Substitutions in an antibody Fv against a STAS domain-containing protein

The starting design is an antibody Fv that sits across a mostly helical face of its target, a STAS domain-containing protein. All structures and binding effects described here are computed predictions, not measurements.

Target sequence: MKLYLEKKASYSLLKISGNIYLDDLKELRETMQTLANQNKPLIIDLRNLKNAHYKIGLLLRGIKRLFLKRCLPLKIVCKDPYILTVISLFDYDIVYDTTKDLVSAKNIVELKI

Starting design: VH: QVQLVQSGAEVKKPGASVKVSCKASGYTFTNHGMSWVRQAPGQGLEWMGVISHVGITFYAQKLQGRVTMTTDTSTSTAYMELRSLRSDDTAVYYCARVRRGSLDVWGQGTTVTVSS VL: DIQMTQSPSSLSASVGDRVTITCRASEDIFYNLSWYQQKPGKAPKLLIYAADLLHTGVPSRFSGSGSGTDFTLTISSLQPEDFATYYCQQYYDPSTFGQGTKLEIK

Here is the predicted structure of the unmutated complex.
């Protein structure tokens, strides 16, 4: 797993590439929790992710919960149907937090709902 | 209006198998997984397993090798089969829809009695 | 397997009381915890998901809190219809229920 973090004035961008293994989930959770505490929207870019452990979707649900409590947007950029299936295994509603491209995610987080 | 309707009560002998059905209505069946939970008389809830919306299964470790969960998307029906039944498998068996990781809608339950 | 330990196993309280039930996970489960209410002879009902999100139609006197290993269900003003057994469930790996807490009203 490789993480790339880009902090912008109006949002944080976390890009994840490679493979997410079980042992990666703790680091990933801690990173996203830290970002939730920065009082900015978060975009999680999964476009370069090749595979992920099935627990990733439940992790993302927990992170979404943190952003909801802060009234902050969280968006997930995902276009690979396989990755979308993995993240939605036990939480299909996560699909409603996804976009196919980064531009769409930026537009949503900058407009604030 | 979301509803899960299970098959009727069953009486089985030790060593037999049971297959419980759970017919779903009122939602898009292929969007959500189905979990199975049992409750022995006077006991707490015991998680048995889950089948995801795309047919991937996870089973409780103690039931691994004895349980099979399947779905039929053409009839919006989930199935749980428990093999090599023992008297301590006597329980009420529930199906429940998985939504947001939790079990938000439950079937009415199916009583399975295992006795000689 | 992740073990879920509820406390207390039973309790008695009066209508109007604030009631607190706890659930402890043997491993860190993040926010992947739900609470259920079950009345005798009936299927369980979901109360709380994601540790502290109220399920649709559940009265606002029910609330959840916690993350990681320690979780709490609170009923802020106990009502007669709240007589039931309460269960926590972790759904992080893959899933287990707590042993239950029986709530009796005096």
């Amino acid at each position: 797993m490789k993480l790339y973090l880009e902090k912008k004035a109006s949002y944080s961008l976390l890009k994840i590439s490679g493979n997410i293994y079980l042992d990666d989930l703790k680091e990933l959770r801690e990173t996203m929790q830290t970002l939730a505490n920065q009082n900015k929207p978060l975009i999680i870019d999964l476009r370069n992710l090749k595979n992920a452990h099935y627990k990733i979707g439940l992790l993302l649900r927990g992170i979404k919960r943190l952003f909801l409590k802060r009234c902050l947007p969280l968006k997930i950029v995902c276009k690979d149907p396989y990755i979308l299936t993995v993240i939605s295994l036990f939480d299909y509603d996560i699909v409603y937090d996804t976009t196919k491209d980064l531009v769409s995610a930026k537009n949503i987080v900058e407009l604030k709902i | 209006q979301v509803q899960l309707v299970q098959s009727g009560a069953e009486v089985k002998k030790p060593g037999a198998s049971v297959k419980v059905s759970c017919k779903a209505s009122g939602y898009t069946f292929t969007n959500h997984g189905m979990s199975w939970v049992r409750q022995a008389p006077g006991q707490g809830l015991e998680w048995m397993g889950v089948i995801s919306h795309v047919g991937i299964t996870f089973y409780a470790q103690k039931l691994q090798g004895r349980v099979t969960m399947t779905t039929d998307t053409s009839t919006s029906t989930a199935y749980m089969e428990l093999r090599s039944l023992r008297s301590d498998d006597t329980a009420v068996y529930y199906c429940a829809r998985v939504r947001r990781g939790s079990l938000d809608v439950w079937g009415q339950g199916t009583t399975v009695t295992v006795s000689s | 397997d992740i073990q879920m330990t509820q406390s207390p196993s039973s309790l008695s309280a009066s209508v109007g009381d604030r009631v607190t039930i706890t659930c402890r996970a043997s491993e860190d489960i993040f926010y992947n915890l739900s609470w259920y209410q079950q009345k005798p002879g009936k299927a369980p009902k979901l109360l709380i998901y994601a540790a502290d999100l109220l399920h649709t139609g559940v009265p606002s006197r029910f609330s959840g809190s916690g993350s990681g290993t320690d979780f709490t269900l609170t009923i802020s003003s106990l009502q007669p219809e709240d007589f039931a057994t309460y269960y926590c469930q972790q759904y992080y790996d893959p899933s287990t229920f707590g042993q239950g807490t029986k709530l009796e009203i005096k």

Numbering is sequential along each chain. The heavy chain surrounds target Phe90, a loop residue, and reaches the target's nearby Ser88, Leu89, Tyr92 and Asp93. The light chain covers target Leu58, Gly62 and Leu66, and its aspartates pair with target Arg29, Lys55 and Arg65. Each variant is made from and compared with the current lead, initially this design.

1. Heavy-chain Ser52→Gly leaves the score about level, and the starting design stays. Serine only grazes target Leu89 and Phe90, as does glycine, so the hydroxyl appears to contribute little.

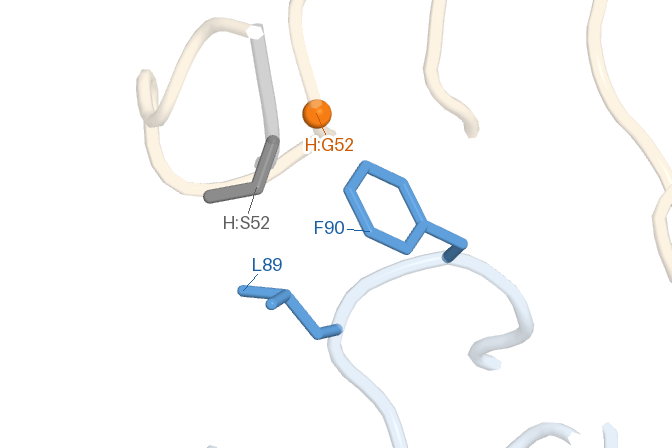
Heavy-chain Ser52→Gly beside target Leu89 and Phe90, with the old side chain gray, the new one orange and target residues blue. Each close-up shows one of several predicted models, with close polar atoms joined by dashes; the text goes by what most predictions agree on, which may be fewer bonds.

2. Heavy-chain Asn31→Lys with light-chain Tyr91→Phe is superior by the score and becomes the current lead. Lysine rests against target Tyr92, as asparagine did. The light-chain ring, now without its hydroxyl, shifts from target Leu58 to Phe90. A nonpolar ring plausibly suits that aromatic neighbor, but neither substitution is tested alone.

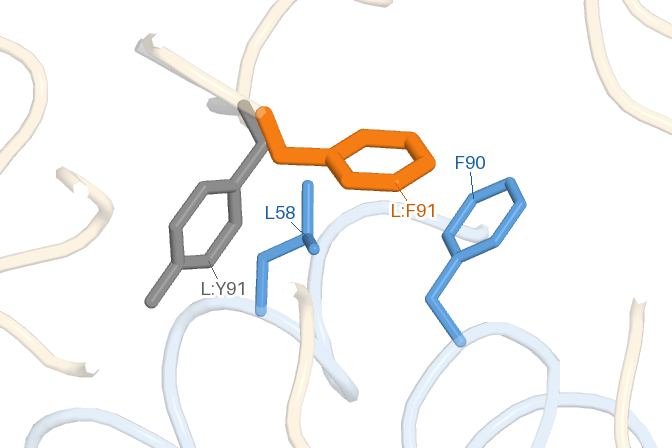
Light-chain Tyr91→Phe with target Leu58 and Phe90.

3. Heavy-chain Arg100→Lys with light-chain Asp28→Ser is far inferior by the score. Lysine makes backbone hydrogen bonds with target Arg61 and Asp91 but gives up arginine's salt bridge to target Asp93. Serine loses the bridge to target Arg29. Either broken charge pair could account for the decline.

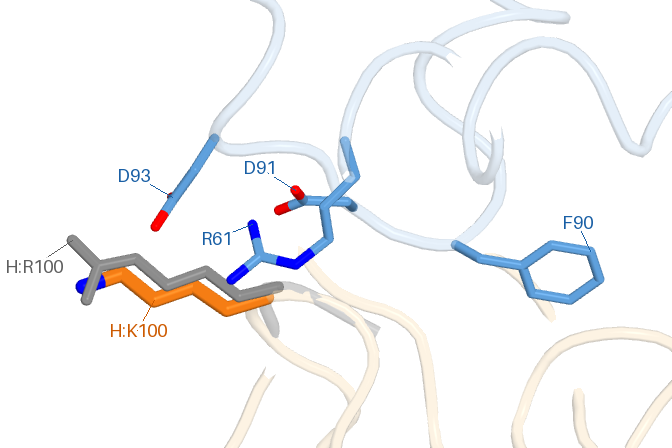
Heavy-chain Arg100→Lys among target Arg61, Phe90, Asp91 and Asp93.

4. Light-chain Asp93→Lys gives an inferior variant. Aspartate forms a salt bridge with target Lys55, whereas the new lysine hardly meets it. Replacing that contact with a like charge is the probable cost.

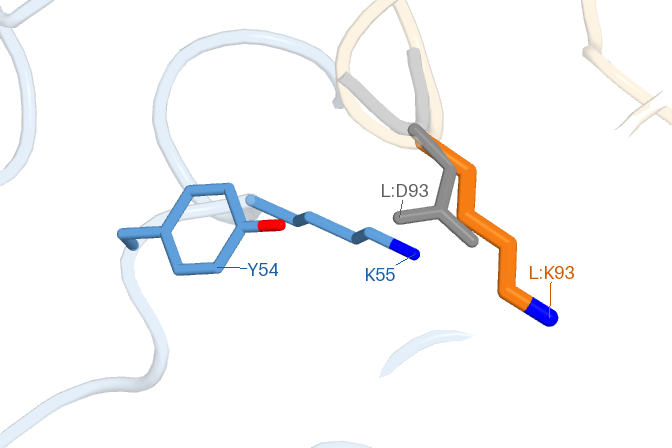
Light-chain Asp93→Lys near target Tyr54 and Lys55.

5. Combining heavy-chain His53→Tyr and light-chain Asn32→Trp proves markedly inferior. Tyrosine preserves histidine's contacts, including the hydrogen bond to target Ser88. Tryptophan trades a hydrogen bond to target Arg61 for packing against target Leu58, Arg61 and Gly62, while light-chain Phe30 loses target Gln33 and Gly62. Crowding by tryptophan is a possible cause.

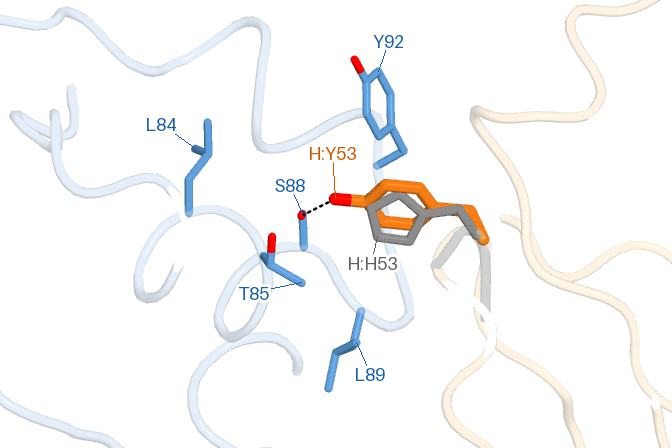
Heavy-chain His53→Tyr beside target Ser88, Leu89 and Tyr92.

6. By the score, heavy-chain Gly101→Lys with light-chain Asp93→Ala is far inferior. The variant cannot be placed reliably on the target, so its contacts are unknown. In the current lead, glycine's backbone hydrogen-bonds to that of target Phe90, an approach that may leave no room for lysine. Alanine also removes the charge that paired with target Lys55.

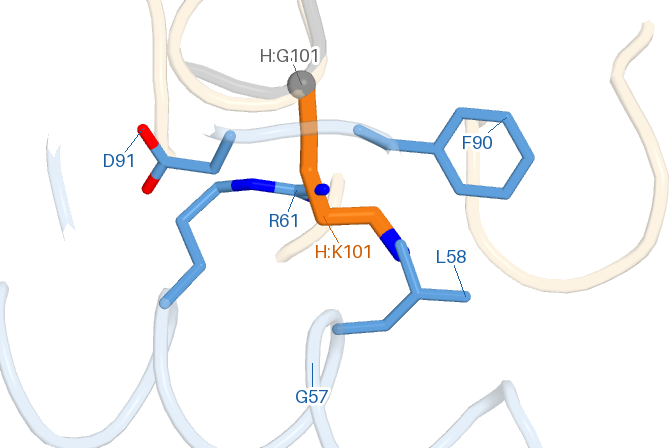
Heavy-chain Gly101→Lys laid onto the earlier design's pose, near target Leu58, Arg61 and Phe90.

7. Heavy-chain Val98→Leu with light-chain Asp93→Phe is superior, and both are carried forward. Leucine maintains contact with target Phe90. Phenylalanine forfeits the salt bridge to target Lys55 but makes a backbone hydrogen bond with it and lies against target Tyr54, Leu58 and Phe90. This hydrophobic packing may outweigh the lost charge pair, although leucine could share the credit.

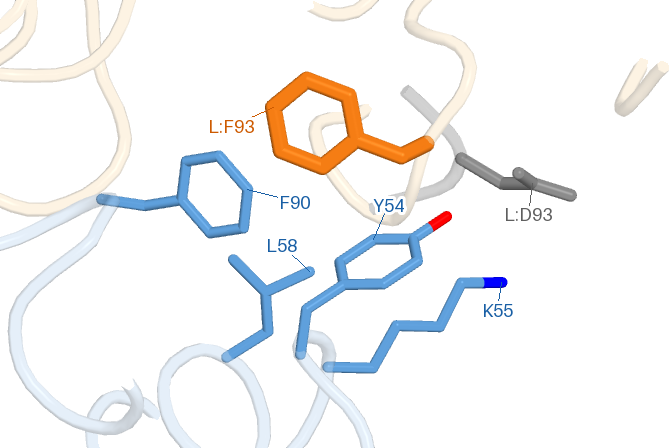
Light-chain Asp93→Phe among target Tyr54, Lys55, Leu58 and Phe90.

8. Heavy-chain His53→Trp with heavy-chain Ile56→Lys is comparable to the current lead and is not kept. Tryptophan still meets target Leu89 and Tyr92, and now hydrogen-bonds to the backbone of target Ser88. Lysine contacts target Leu89 more fully than isoleucine did, with no evident net gain.

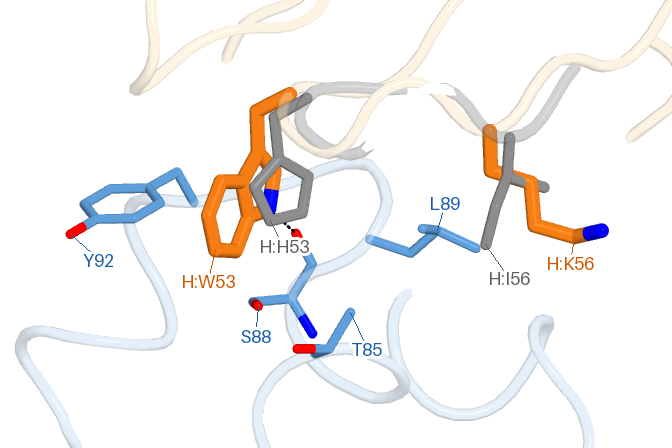
Heavy-chain His53→Trp and Ile56→Lys with target Ser88, Leu89 and Tyr92.

9. With heavy-chain Lys31→Tyr and light-chain Tyr31→Ser, the design is inferior by a wide margin. The heavy-chain tyrosine stays against target Tyr92 but lacks lysine's hydrogen bond to target Tyr96. Serine hydrogen-bonds to target Arg65 but abandons target Gly62 and Leu66, and neighboring light-chain Phe30 loses target Gln33, Gly62 and Ile63. Reduced aromatic cover of this helical surface probably contributes.

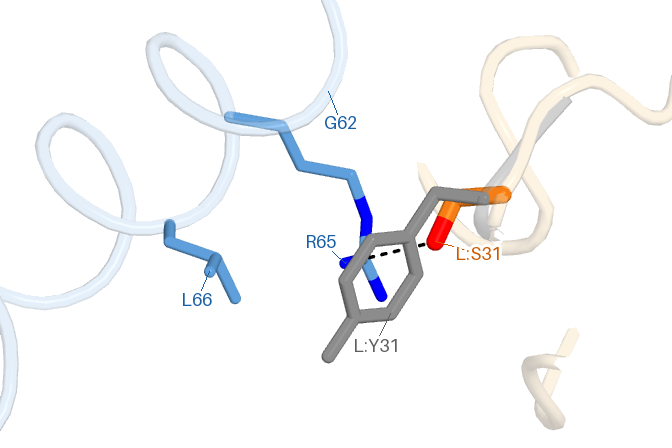
Light-chain Tyr31→Ser beside target Gly62, Arg65 and Leu66.

10. Heavy-chain Phe58→Leu makes little difference to the score and is not adopted. Leucine only brushes target Tyr54 and Phe90, where the ring was packed. Heavy-chain Val50 and Ser52 gain contact with target Phe90, which may compensate.

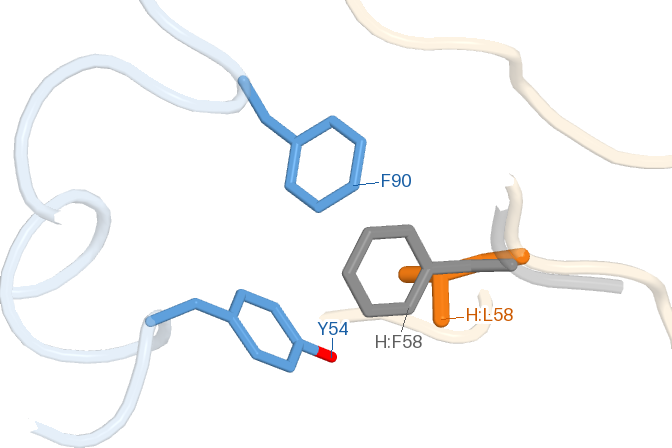
Heavy-chain Phe58→Leu with target Tyr54 and Phe90.

11. Heavy-chain His32→Ile with heavy-chain Leu98→Trp is inferior by the score. Isoleucine loses histidine's marginal contact with target Tyr92 and Asp93. Tryptophan hydrogen-bonds to the backbone of target Phe90 in place of leucine's packing, and light-chain Phe93 loses target Tyr54. The indole may be too large for this cluster.

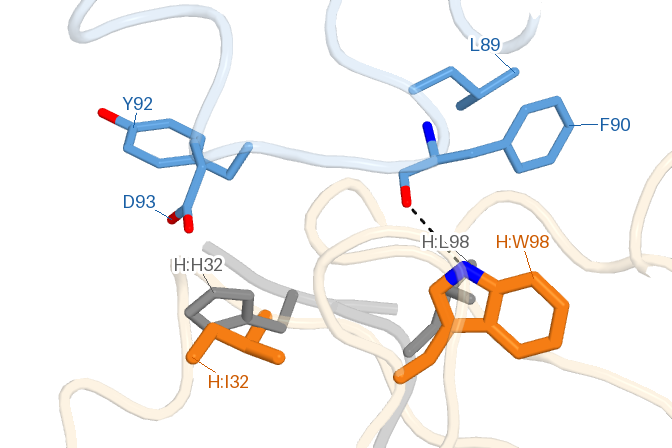
Heavy-chain Leu98→Trp and His32→Ile near target Leu89, Phe90, Tyr92 and Asp93.

12. Pairing heavy-chain Lys31→Tyr with light-chain Asp28→Asn yields a far inferior variant. The hydrogen bond to target Tyr96 again disappears, and asparagine, similar in shape to aspartate but neutral, cannot keep the salt bridge to target Arg29. These losses echo variants 9 and 3 respectively, and their effects cannot be separated.

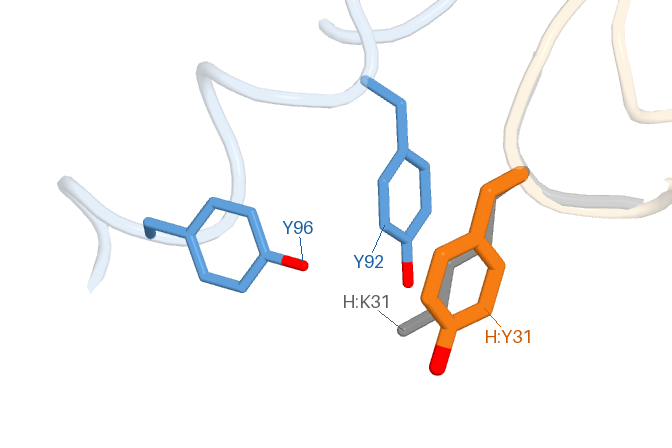
Heavy-chain Lys31→Tyr beside target Tyr92 and Tyr96.

13. Heavy-chain Ser52→Ala with light-chain Asp52→Glu is inferior to the current lead. Alanine settles against target Leu89, and the longer glutamate bridges to target Lys69 as well as Arg65. The backbone bond from heavy-chain Gly101 to target Phe90 is lost, but variants 1, 8 and 10 lose it without penalty. The contacts do not explain this result.

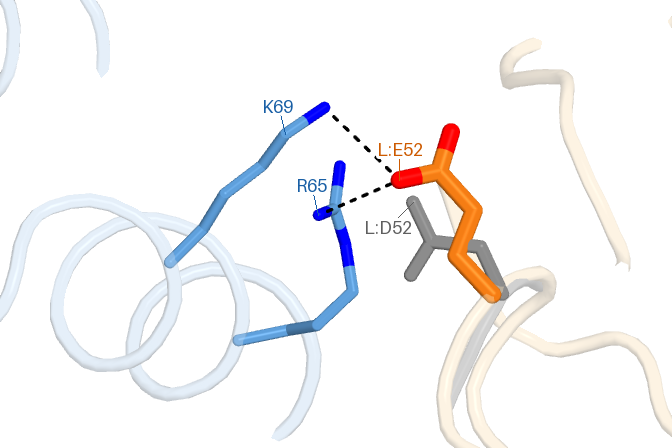
Light-chain Asp52→Glu with target Arg65 and Lys69.

14. Heavy-chain Gly101→Ala is superior by the score and gives the new current lead. Alanine retains the backbone bond to target Phe90. Adjacent heavy-chain Arg100 loses its backbone bond with target Asp91 and comes against target Arg61, despite their like charges. The methyl group may help by restricting the loop's flexibility, since the contacts show no clear advantage.

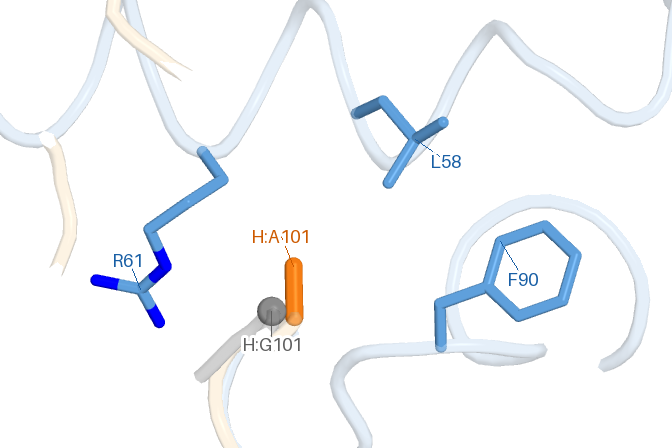
Heavy-chain Gly101→Ala near target Leu58, Arg61 and Phe90.

15. Together, heavy-chain His32→Trp and His53→Glu are greatly inferior. Tryptophan stays peripheral, like the histidine it replaces. Glutamate loses the hydrogen bond to target Ser88 and the ring's packing against target Ser88, Leu89 and Tyr92. Heavy-chain Arg99 also loses its salt bridge to target Asp93, so the damage may span both sites.

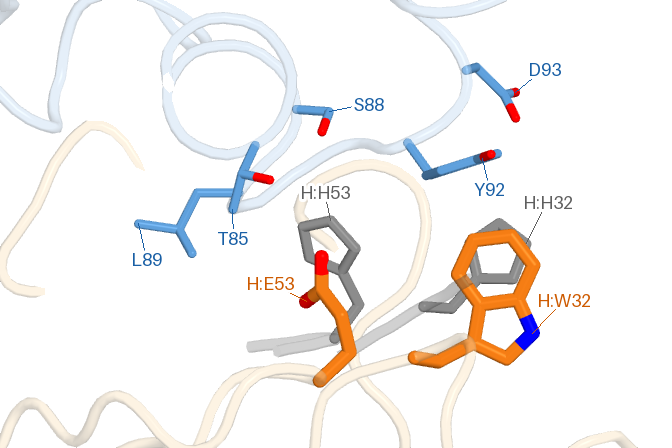
Heavy-chain His53→Glu and His32→Trp with target Ser88, Leu89, Tyr92 and Asp93.

16. The score rates heavy-chain Val54→Thr with light-chain Leu53→Pro as inferior. Threonine touches target Thr85, as valine does. Proline keeps target Arg65 but not Lys69, and light-chain Ala50 and Asn32 lose target Arg65 and Leu58 respectively. Proline's constrained backbone may distort its loop.

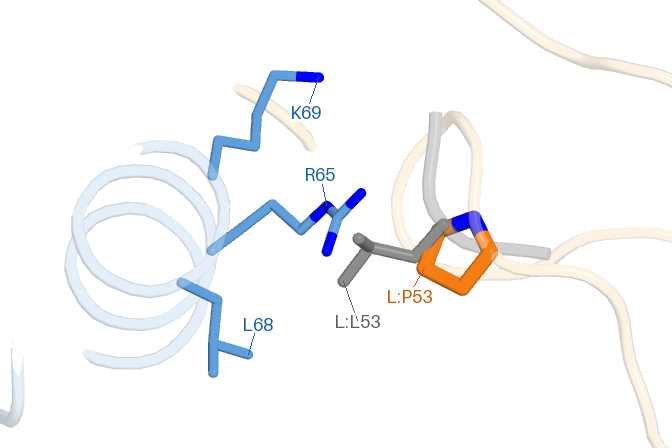
Light-chain Leu53→Pro beside target Arg65, Leu68 and Lys69.

17. Heavy-chain His53→Asn with light-chain Asn32→Asp is far inferior. The heavy-chain asparagine only skims target Ser88, Leu89 and Tyr92. Aspartate exchanges contact with target Leu58 for a salt bridge to target Arg61. As in variant 15, losing the histidine's ring and hydrogen bond is a plausible cause, though not an isolated one.

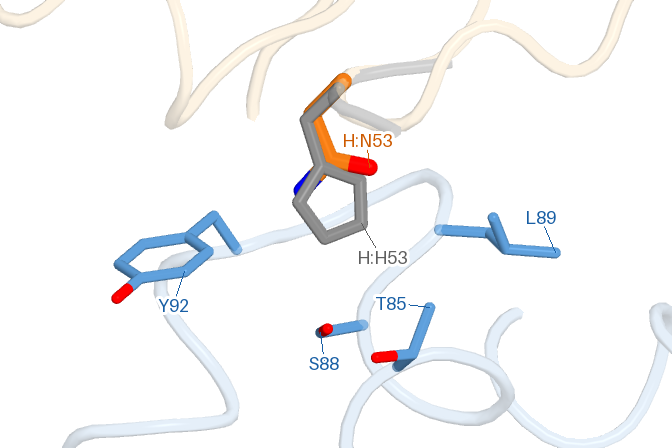
Heavy-chain His53→Asn near target Thr85, Ser88, Leu89 and Tyr92.

The best design overall is variant 14, which carries heavy-chain Asn31→Lys, Val98→Leu and Gly101→Ala, and light-chain Tyr91→Phe and Asp93→Phe. It is far superior to the starting design by the score, and its interface is predicted with confidence.

Final design: VH: QVQLVQSGAEVKKPGASVKVSCKASGYTFTKHGMSWVRQAPGQGLEWMGVISHVGITFYAQKLQGRVTMTTDTSTSTAYMELRSLRSDDTAVYYCARLRRASLDVWGQGTTVTVSS VL: DIQMTQSPSSLSASVGDRVTITCRASEDIFYNLSWYQQKPGKAPKLLIYAADLLHTGVPSRFSGSGSGTDFTLTISSLQPEDFATYYCQQFYFPSTFGQGTKLEIK

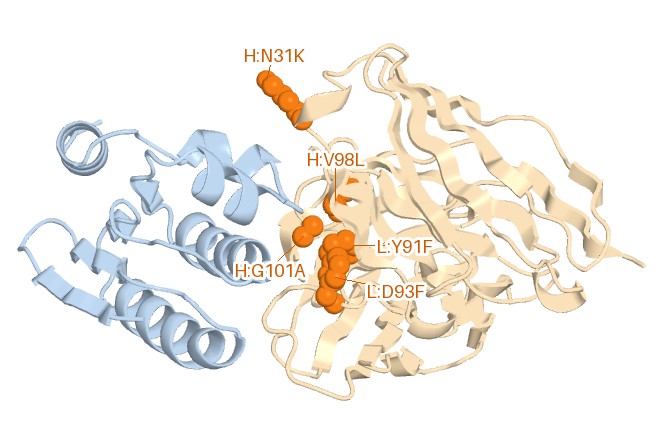
The final complex, with the target pale blue, the binder pale orange and side chains that differ from the start as orange spheres.

The predictions favor a binder that surrounds target Phe90 with nonpolar side chains: heavy-chain Leu98 and light-chain Phe91 and Phe93, with either phenylalanine or leucine at heavy-chain position 58. Alanine at heavy-chain position 101 is the only gain traced to a single substitution, and most other preferences are inferred from pairs. Heavy-chain position 53 appears to need a ring that can hydrogen-bond to target Ser88, such as histidine or tryptophan, while light-chain Phe30 and Tyr31 supply aromatic cover around target Gly62.

Around this core, the predictions favor keeping light-chain Asp28 opposite target Arg29, light-chain Asp52 opposite target Arg65, heavy-chain Arg99 and Arg100 opposite target Asp93, and heavy-chain Lys31 beside target Tyr92. Additional salt bridges do not ensure better predicted binding. The results argue against lysine at light-chain position 93 and, less directly, against lysine at heavy-chain position 101, tryptophan at heavy-chain position 98 or light-chain position 32, and proline at light-chain position 53.